# Fitting a helical minibinder to an ECF sigma factor

How do you hold on to a surface that is oily and charged at once? That was the problem posed by our target, an RNA polymerase sigma-70 factor of the ECF subfamily, from Eubacteriales. Its largely helical site set leucine, methionine and tyrosine among arginines and glutamates. Covering nonpolar groups generally pays, but taking water away from a charge costs energy unless a polar partner replaces it.

The target sequence was: MRDAQLIRRIQAGDRTAGDALIERYYTAILRYCARHTPCTQTAEDLTQEVFLHLFRTIGSYREQGQFRAYLYRIAYCLCVDAARQRKTEPLPENMADTSAPFEAVENRDMAERLLASLPPEQREAVLLRYGEGLKYREIAAVTGQPLRTVQSRVRKALKSLREGRL

The starting minibinder, 74 residues long, was: MSKKARAVQEMREIKDIVYERAGPLTQKKVLRIYRKGLKAADKDKPDDDLQPVFQRFMRRLFNLLYGNKSEDDQ

Here is the predicted structure of the unmutated complex.
């Protein structure tokens, strides 16, 4: 139960525990935010805001095994708010890092096309399920959707991808 | 359906989606990742929580598709 131990220490004012929690989740949260923003700098800014919001609210947080859902809920809500403030164009396909030293990676392009082919709600459910490894109940808590709705979105997405229309 | 059977079915569906669209080298790596996930799942009882097995399977698959191939090969 490492998250619970870190959280208790953070709530007691232990800065080292705060740094450890950031180190544990930073890359995952950055990658998640990058999926929802048009550029790397915006993704980094959102990631910082996620952790700032976390540390402002963690004092009243009651850990019962749902911390990942709690953290991704913050990230989800901040990404939704950021998207609402962008009114000029549809969000372009986010090329997370076109300068990556190991491309020639047709695999990355295939993965991005698969995700882009899905309706937004299905794409989000698939990203949280398979990209971030959340359980269905955690995704329901993150998105504010019923468990059955989340399960249906993932099933419909997989059916559509299997049928190869994409 | 048991939790084990459900997790195995989910891994198989994801494996098939990627395999069908990948080139021959990536297909071989996807099957290796899939077989590792099946072997790990087979060690658990039918009602065990397979979330860690599933998370590891997905991390390996994501690293193959997005990331550093040399670290993920072993």
């Amino acid at each position: 139960m490492r998250d619970a131990q870190l959280i208790r220490r953070i709530q007691a004012g232990d800065r080292t525990a705060g740094d450890a929690l950031i180190e544990r989740y930073y890359t995952a949260i950055l990658r998640y935010c990058a999926r929802h923003t048009p550029c790397t700098q915006t993704a980094e800014d959102l990631t910082q805001e996620v952790f700032l919001h976390l540390f402002r609210t963690i004092g009243s947080y009651r850990e019962q095994g749902q911390f990942r859902a709690y953290l991704y809920r913050i990230a989800y809500c901040l990404c939704v708010d950021a998207a609402r403030q962008r009114k000029t164009e549809p969000l372009p396909e986010n090329m997370a890092d076109t300068s990556a030293p190991f491309e020639a990676v047709e695999n990355r392009d295939m993965a991005e096309r698969l995700l882009a082919s899905l309706p937004p709600e299905q794409r989000e459910a698939v990203l949280l399920r398979y990209g971030e490894g959340l359980k269905y109940r955690e995704i329901a808590a993150v998105t504010g959707q019923p468990l059955r709705t989340v399960q249906s979105r993932v099933r419909k997405a997989l059916k559509s991808l299997r049928e190869g229309r994409l | 359906m048991s939790k084990k059977a459900r997790a195995v079915q989910e891994m198989r569906e994801i494996k098939d989606i990627v395999y069908e669209r990948a080139g021959p080298l990536t297909q071989k790596k996807v099957l290796r990742i899939y077989r590792k996930g099946l072997k790990a799942a087979d060690k658990d009882k039918p009602d065990d929580d397979l979330q860690p097995v599933f998370q590891r399977f997905m991390r390996r698959l994501f690293n193959l598709l997005y990331g550093n191939k040399s670290e993920d090969d072993q």

All the structures and binding effects described here were computed, and none was measured in a laboratory. Each round changed the best design so far, which I will call the current lead.

## Round 1: L65T

If the binder was given L65T, it was predicted to bind far worse. L65, on the binder's third helix, had rested against target N107 and A111 and shared a backbone hydrogen bond with R108. With threonine, the binder could not be placed reliably. A shorter, more polar side chain may have been a poor cover for this patch, and leucine stayed.

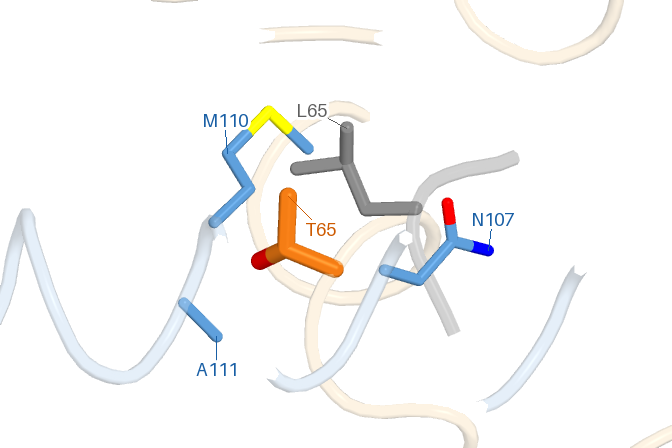
L65T is shown with the old side chain in gray, the new one in orange, and target N107, M110 and A111 in blue. These views use one predicted model apiece and draw its polar contacts as dashes; the text goes by what most predictions agree on, which may be fewer bonds.

## Round 2: L65A

Judged against the current lead, L65A conferred greatly diminished binding in the prediction. Leucine's contacts with target N107, R108 and A111 again gave way to an uncertain arrangement. Alanine is nonpolar and comfortable in a helix, so those qualities alone seemed insufficient. The starting design remained the lead.

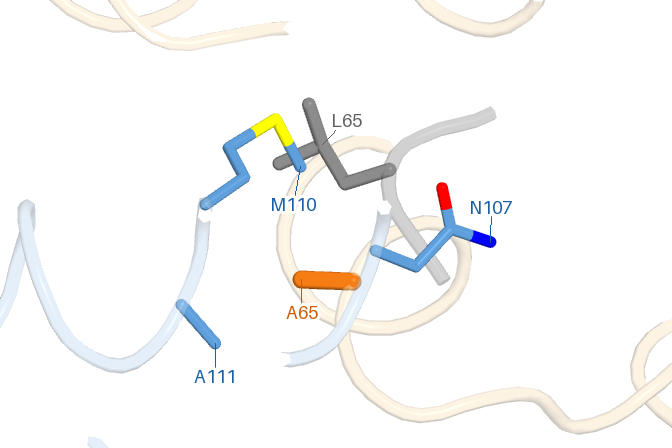
L65A is shown beside target N107, M110 and A111.

## Round 3: Q55K/F62A

For the modelled complex, Q55K/F62A was a strongly affinity-reducing change. On the binder's third helix, Q55 had hydrogen-bonded to the backbone of target G133, while F62 had lain against Y130 and G131. The variant had no dependable pose. Either the added positive charge or the missing ring could have been responsible, and neither change was kept.

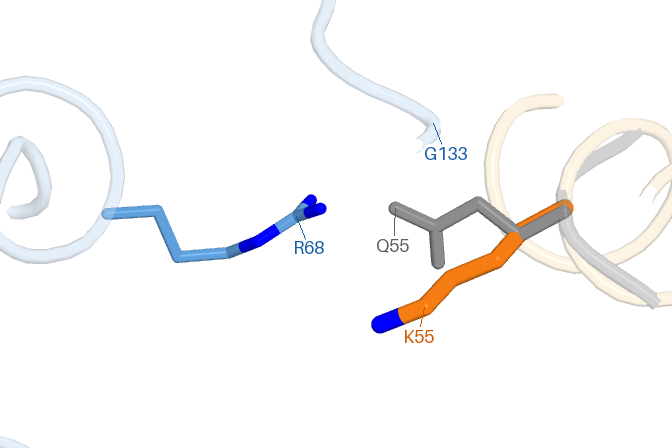
Q55K is shown near target R68 and G133, with the variant laid onto the earlier design's pose.

## Round 4: R21M

Modelling suggested that, upon R21M, the binder lost affinity. R21, on its first helix, had done two jobs, leaning on target M110 and L114 and hydrogen-bonding to the backbone of L161. Methionine offers a greasy chain but cannot donate that bond. This might account for the loss, although the variant's placement was too uncertain to check. Arginine stayed.

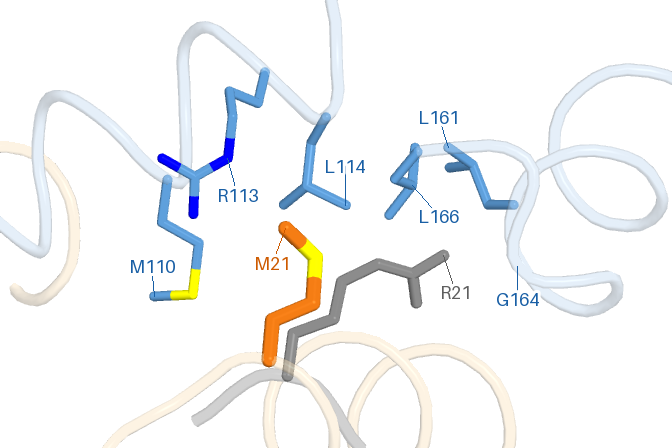
R21M is shown among target M110, R113, L114, L161, G164 and L166.

## Round 5: L50A

In the L50A variant, predicted recognition of the target was far better. Yet neither leucine nor alanine at this third-helix position touched the target consistently. Instead, the binder shifted. Its E10 gained packing and a salt bridge with target R162, and its F54 reached L158. Meanwhile, binder E10 lost its hydrogen bond to target Y130, binder I14 left that same ring, and binder I17 left target L161.

The smaller side chain may have let the helices settle differently, so the benefit was probably indirect. This variant became the current lead.

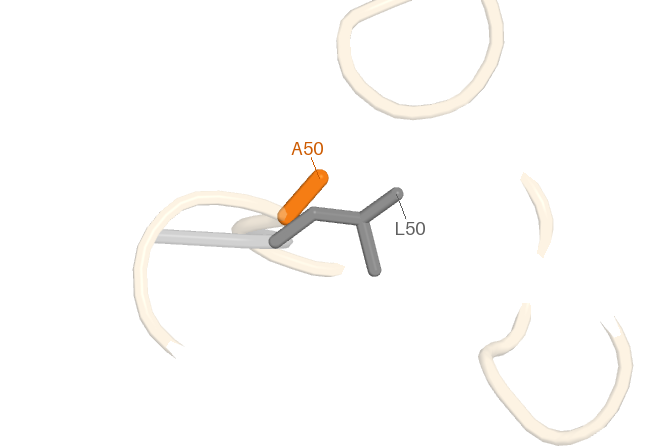
L50A is shown with the old binder laid onto the new pose and no target residue close enough to draw.

## Round 6: E13T

In our computational screen, E13T was predicted to weaken binding. E13, on the binder's first helix, had both touched target R162 and formed a salt bridge with it. Threonine kept the touch but lost the bridge, which suggested that the negative charge was the valuable part. Glutamate was retained.

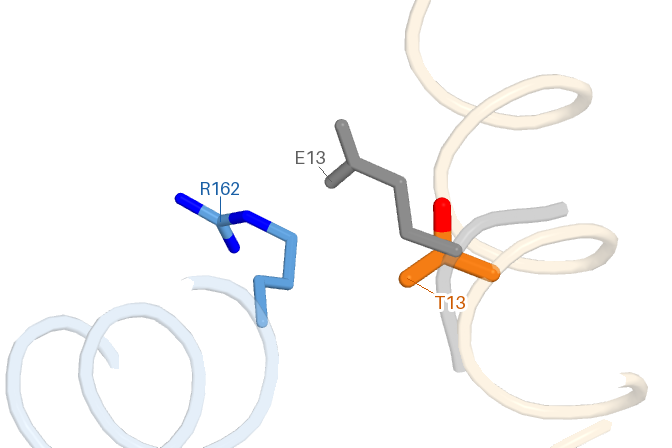
E13T is shown beside target R162.

## Round 7: F62V

If the binder was given F62V, it was expected to bind worse. From the third helix, the ring of F62 had spread across target L115, V126, L127, Y130 and G131. Valine only grazed L127, Y130 and G131, and binder R59 lost its hydrogen bond to the Y130 backbone. This broad, mostly nonpolar patch apparently needed a large side chain, a reading also compatible with round 3. Phenylalanine stayed.

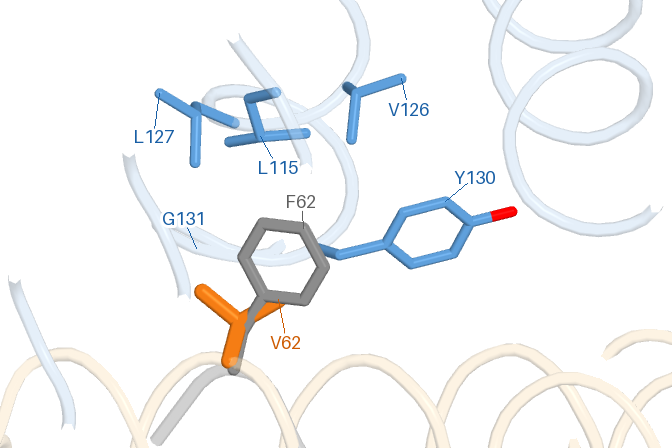
F62V is shown with target L115, V126, L127, Y130 and G131.

## Round 8: K45G

Judged against the current lead, K45G diminished the computed binding. This position lay in a binder loop, and neither residue made lasting contact with the target. Elsewhere, binder V18 came away from target M110, and binder Q55 from target Y130. Glycine may have loosened the loop, but local contacts did not explain the result. The change was dropped.

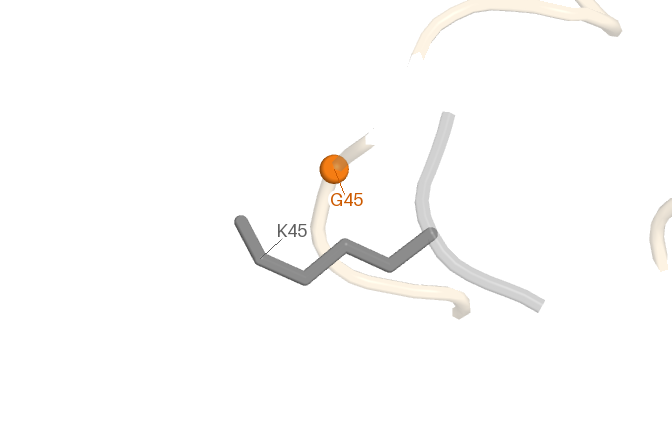
K45G is shown with the old binder laid onto the new pose and no target residue within drawing range.

## Round 9: T26R

For the binder in complex with the target, T26R brought a large predicted drop in affinity. T26, on the second helix, had nestled against target N107 and hydrogen-bonded to both N107 and E103. You might expect arginine to welcome a nearby glutamate, but no trustworthy pose emerged. Perhaps the long side chain could not fit where threonine had made its short-range bonds. The lead kept T26.

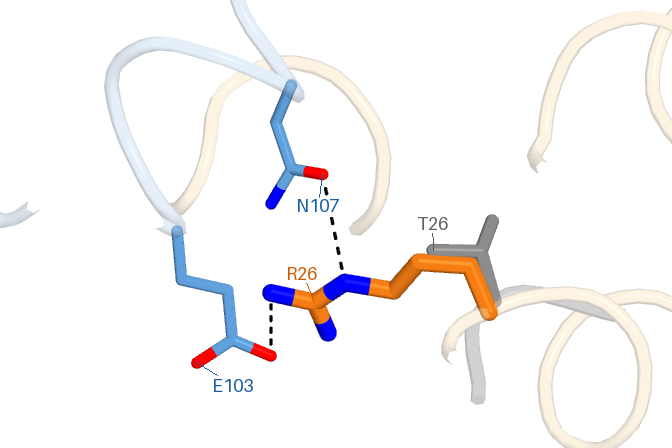
T26R is shown beside target E103 and N107.

## Round 10: L65I

Modelling suggested that, upon L65I, the binder lost a great deal of affinity. Isoleucine still met target A111, but it traded N107 for M110 and lacked the backbone bond to R108. New contacts linked binder G23, L64 and Y66 to target E106, N107 and R35, respectively, while binder L25 and T26 lost their hold on target E103.

Isoleucine matches leucine in size but branches closer to the backbone. Taken with threonine and alanine, it suggested that leucine's particular shape and reach mattered. L65 stayed again.

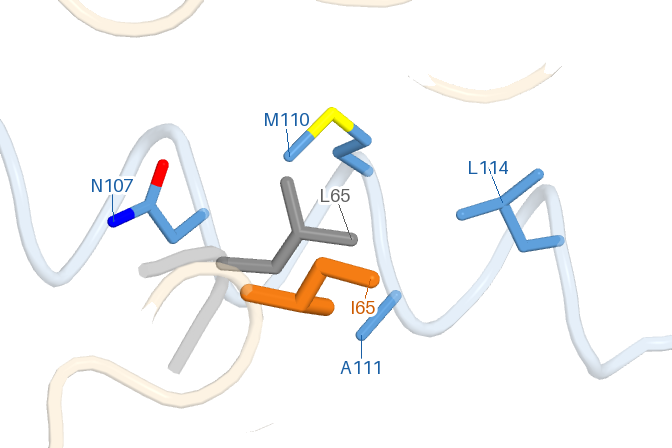
L65I is shown with target N107, M110, A111 and L114.

## Round 11: Q55D

In the Q55D variant, modelled recognition of the target was better. In the current lead, this third-helix glutamine had simply rested against target R129 and Y130. Aspartate formed a salt bridge with R129 and hydrogen-bonded to Y130 while still lying against it. Binder M58 also reached target L158, though binder F62 lost target V126.

Pairing an acid with the arginine was the likely benefit. That reading also fitted the lysine in round 3, although F62A clouded that comparison. Q55D joined L50A in the lead.

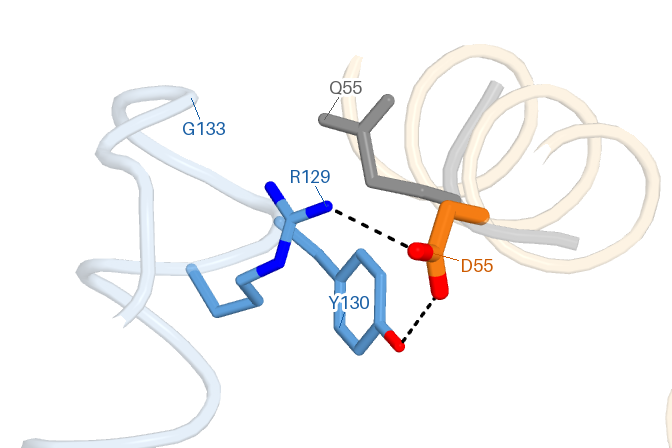
Q55D is shown with target R129, Y130 and G133.

## Round 12: Y66H

In our screen, Y66H was predicted to weaken binding. Y66, on the binder's third helix, had pressed against target R108, A111 and L127. Histidine only brushed R35, A111 and L127, and binder V18 and M58 lost contact with target M110 and L158, respectively. The smaller, more polar ring probably filled this space less well, and tyrosine stayed.

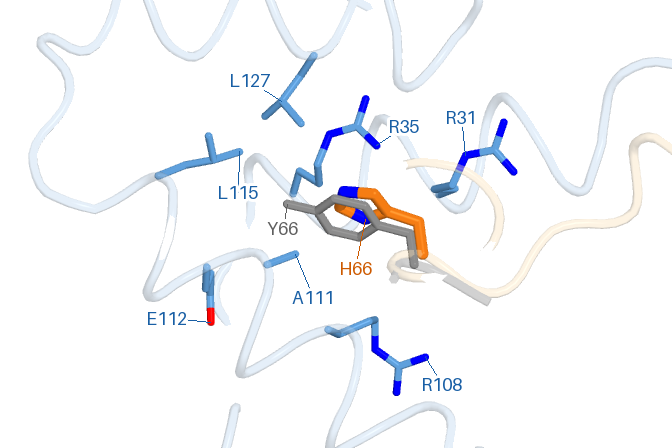
Y66H is shown among target R31, R35, R108, A111, E112, L115 and L127.

## Round 13: I17T/D44L

Given I17T/D44L, the binder was expected to bind better. On its first helix, I17 had touched target G164, whereas T17 hydrogen-bonded to the backbone of L161. Binder R21 gained a bond to the backbone of target G164, while binder V18 lost target M110. Position 44, in a binder loop, had no stable target partner before or after.

A hydroxyl meeting an available backbone group was an appealing explanation, but the changes were never separated, and round 5 had shown that residues outside the interface could matter. Both were carried forward.

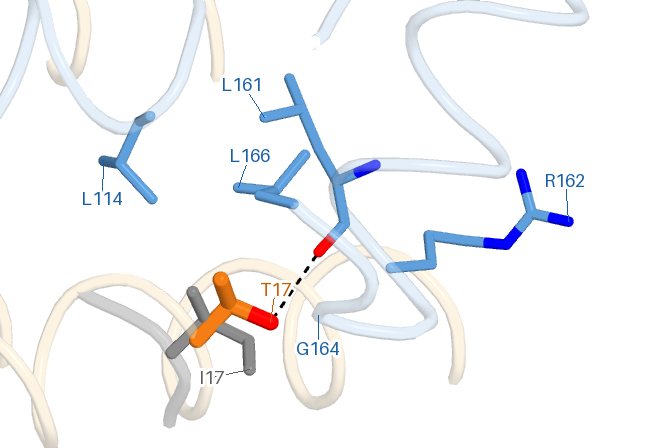
I17T is shown with target L114, L161, R162, G164 and L166.

## Round 14: E10R

Judged against the current lead, E10R conferred essentially no change in predicted binding. By now, E10 on the first helix touched target R162 without a salt bridge. Arginine preserved that contact, despite bringing like charges close together. Charge apparently mattered little here in this lead, which kept its glutamate.

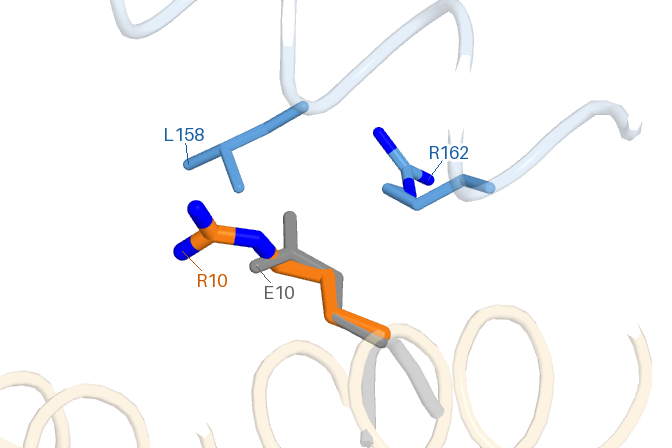
E10R is shown beside target L158 and R162.

## Round 15: K29R/L64N

For the computed complex, K29R/L64N was an affinity-reducing change. K29, on the binder's second helix, had formed a salt bridge with target E103, and L64, on the third, had skimmed N107. Neither replacement held a consistent contact. Binder T26 also lost its hydrogen bonds to target E103 and N107 and its packing against N107. Disruption of this polar cluster plausibly explained the loss, but neither change could be blamed alone. Both were dropped.

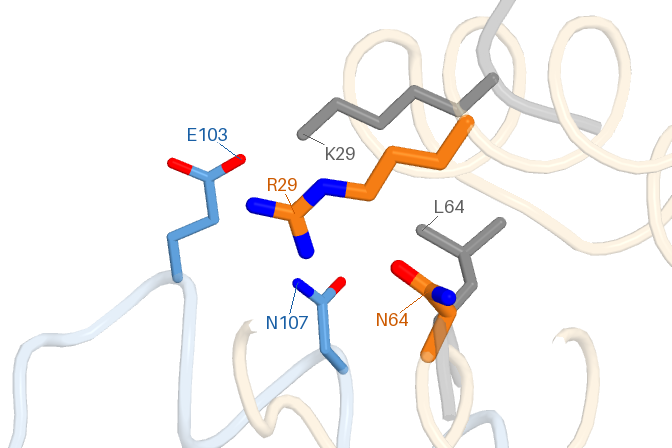
K29R/L64N is shown with target E103 and N107.

## Round 16: A22M

Modelling suggested that, upon A22M, the binder retained about the same affinity. Alanine in this binder loop already touched target M110, and methionine did likewise. Binder R21 lost contact with M110, and binder K29 lost its salt bridge to target E103. The extra bulk seemed to bring no net benefit, and alanine stayed.

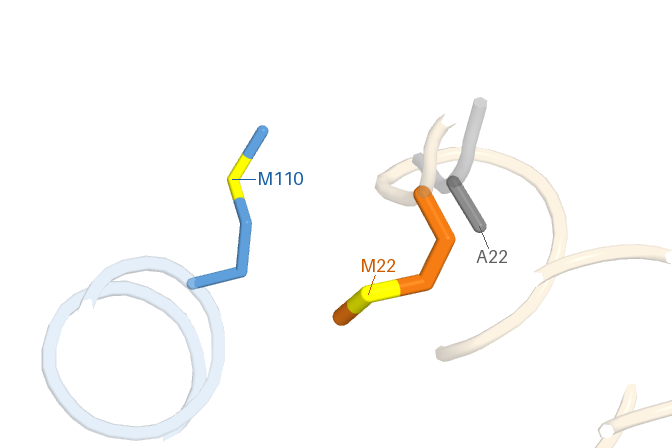
A22M is shown beside target M110.

## The design carrying I17T/D44L/L50A/Q55D

The best design overall was the lead from round 13. It was predicted to bind far better than the start, and its interface was modelled with confidence.

Its sequence was: MSKKARAVQEMREIKDTVYERAGPLTQKKVLRIYRKGLKAADKLKPDDDAQPVFDRFMRRLFNLLYGNKSEDDQ

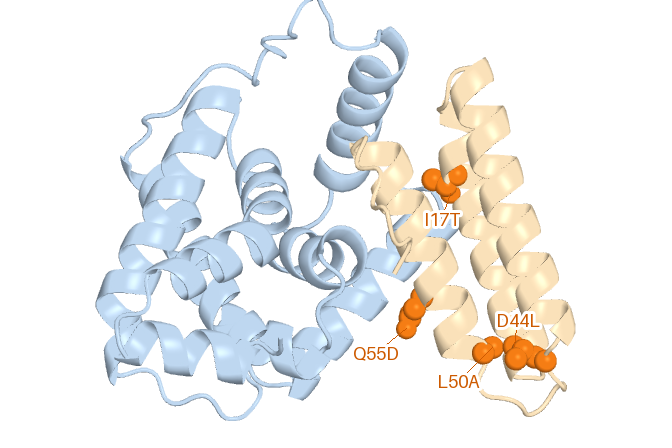
The whole final complex is shown with the target in pale blue, the binder in pale orange, and the side chains of I17T/D44L/L50A/Q55D as orange spheres.

So what did this target want? The predictions favored substantial, well-fitted side chains on the binder's third helix: phenylalanine at 62 against target L127, Y130 and G131, leucine at 65 against A111, and tyrosine at 66 against A111, L115 and L127.

Around these, they favored acids at binder positions 13 and 55, facing target R162 and R129, a compact threonine at 26 for target E103 and N107, and an arginine at 21 able to combine packing with a bond to the target's backbone. Alanine at binder position 50 was strongly favored, probably indirectly, while T17 and L44 were supported only as a pair. Binder positions 10 and 22 tolerated the replacements tried.

The predictions argued against shrinking the binder's aromatic residues at 62 and 66, reshaping L65, lengthening T26, removing the charged groups of E13 or R21, putting glycine at 45, or combining K29R with L64N.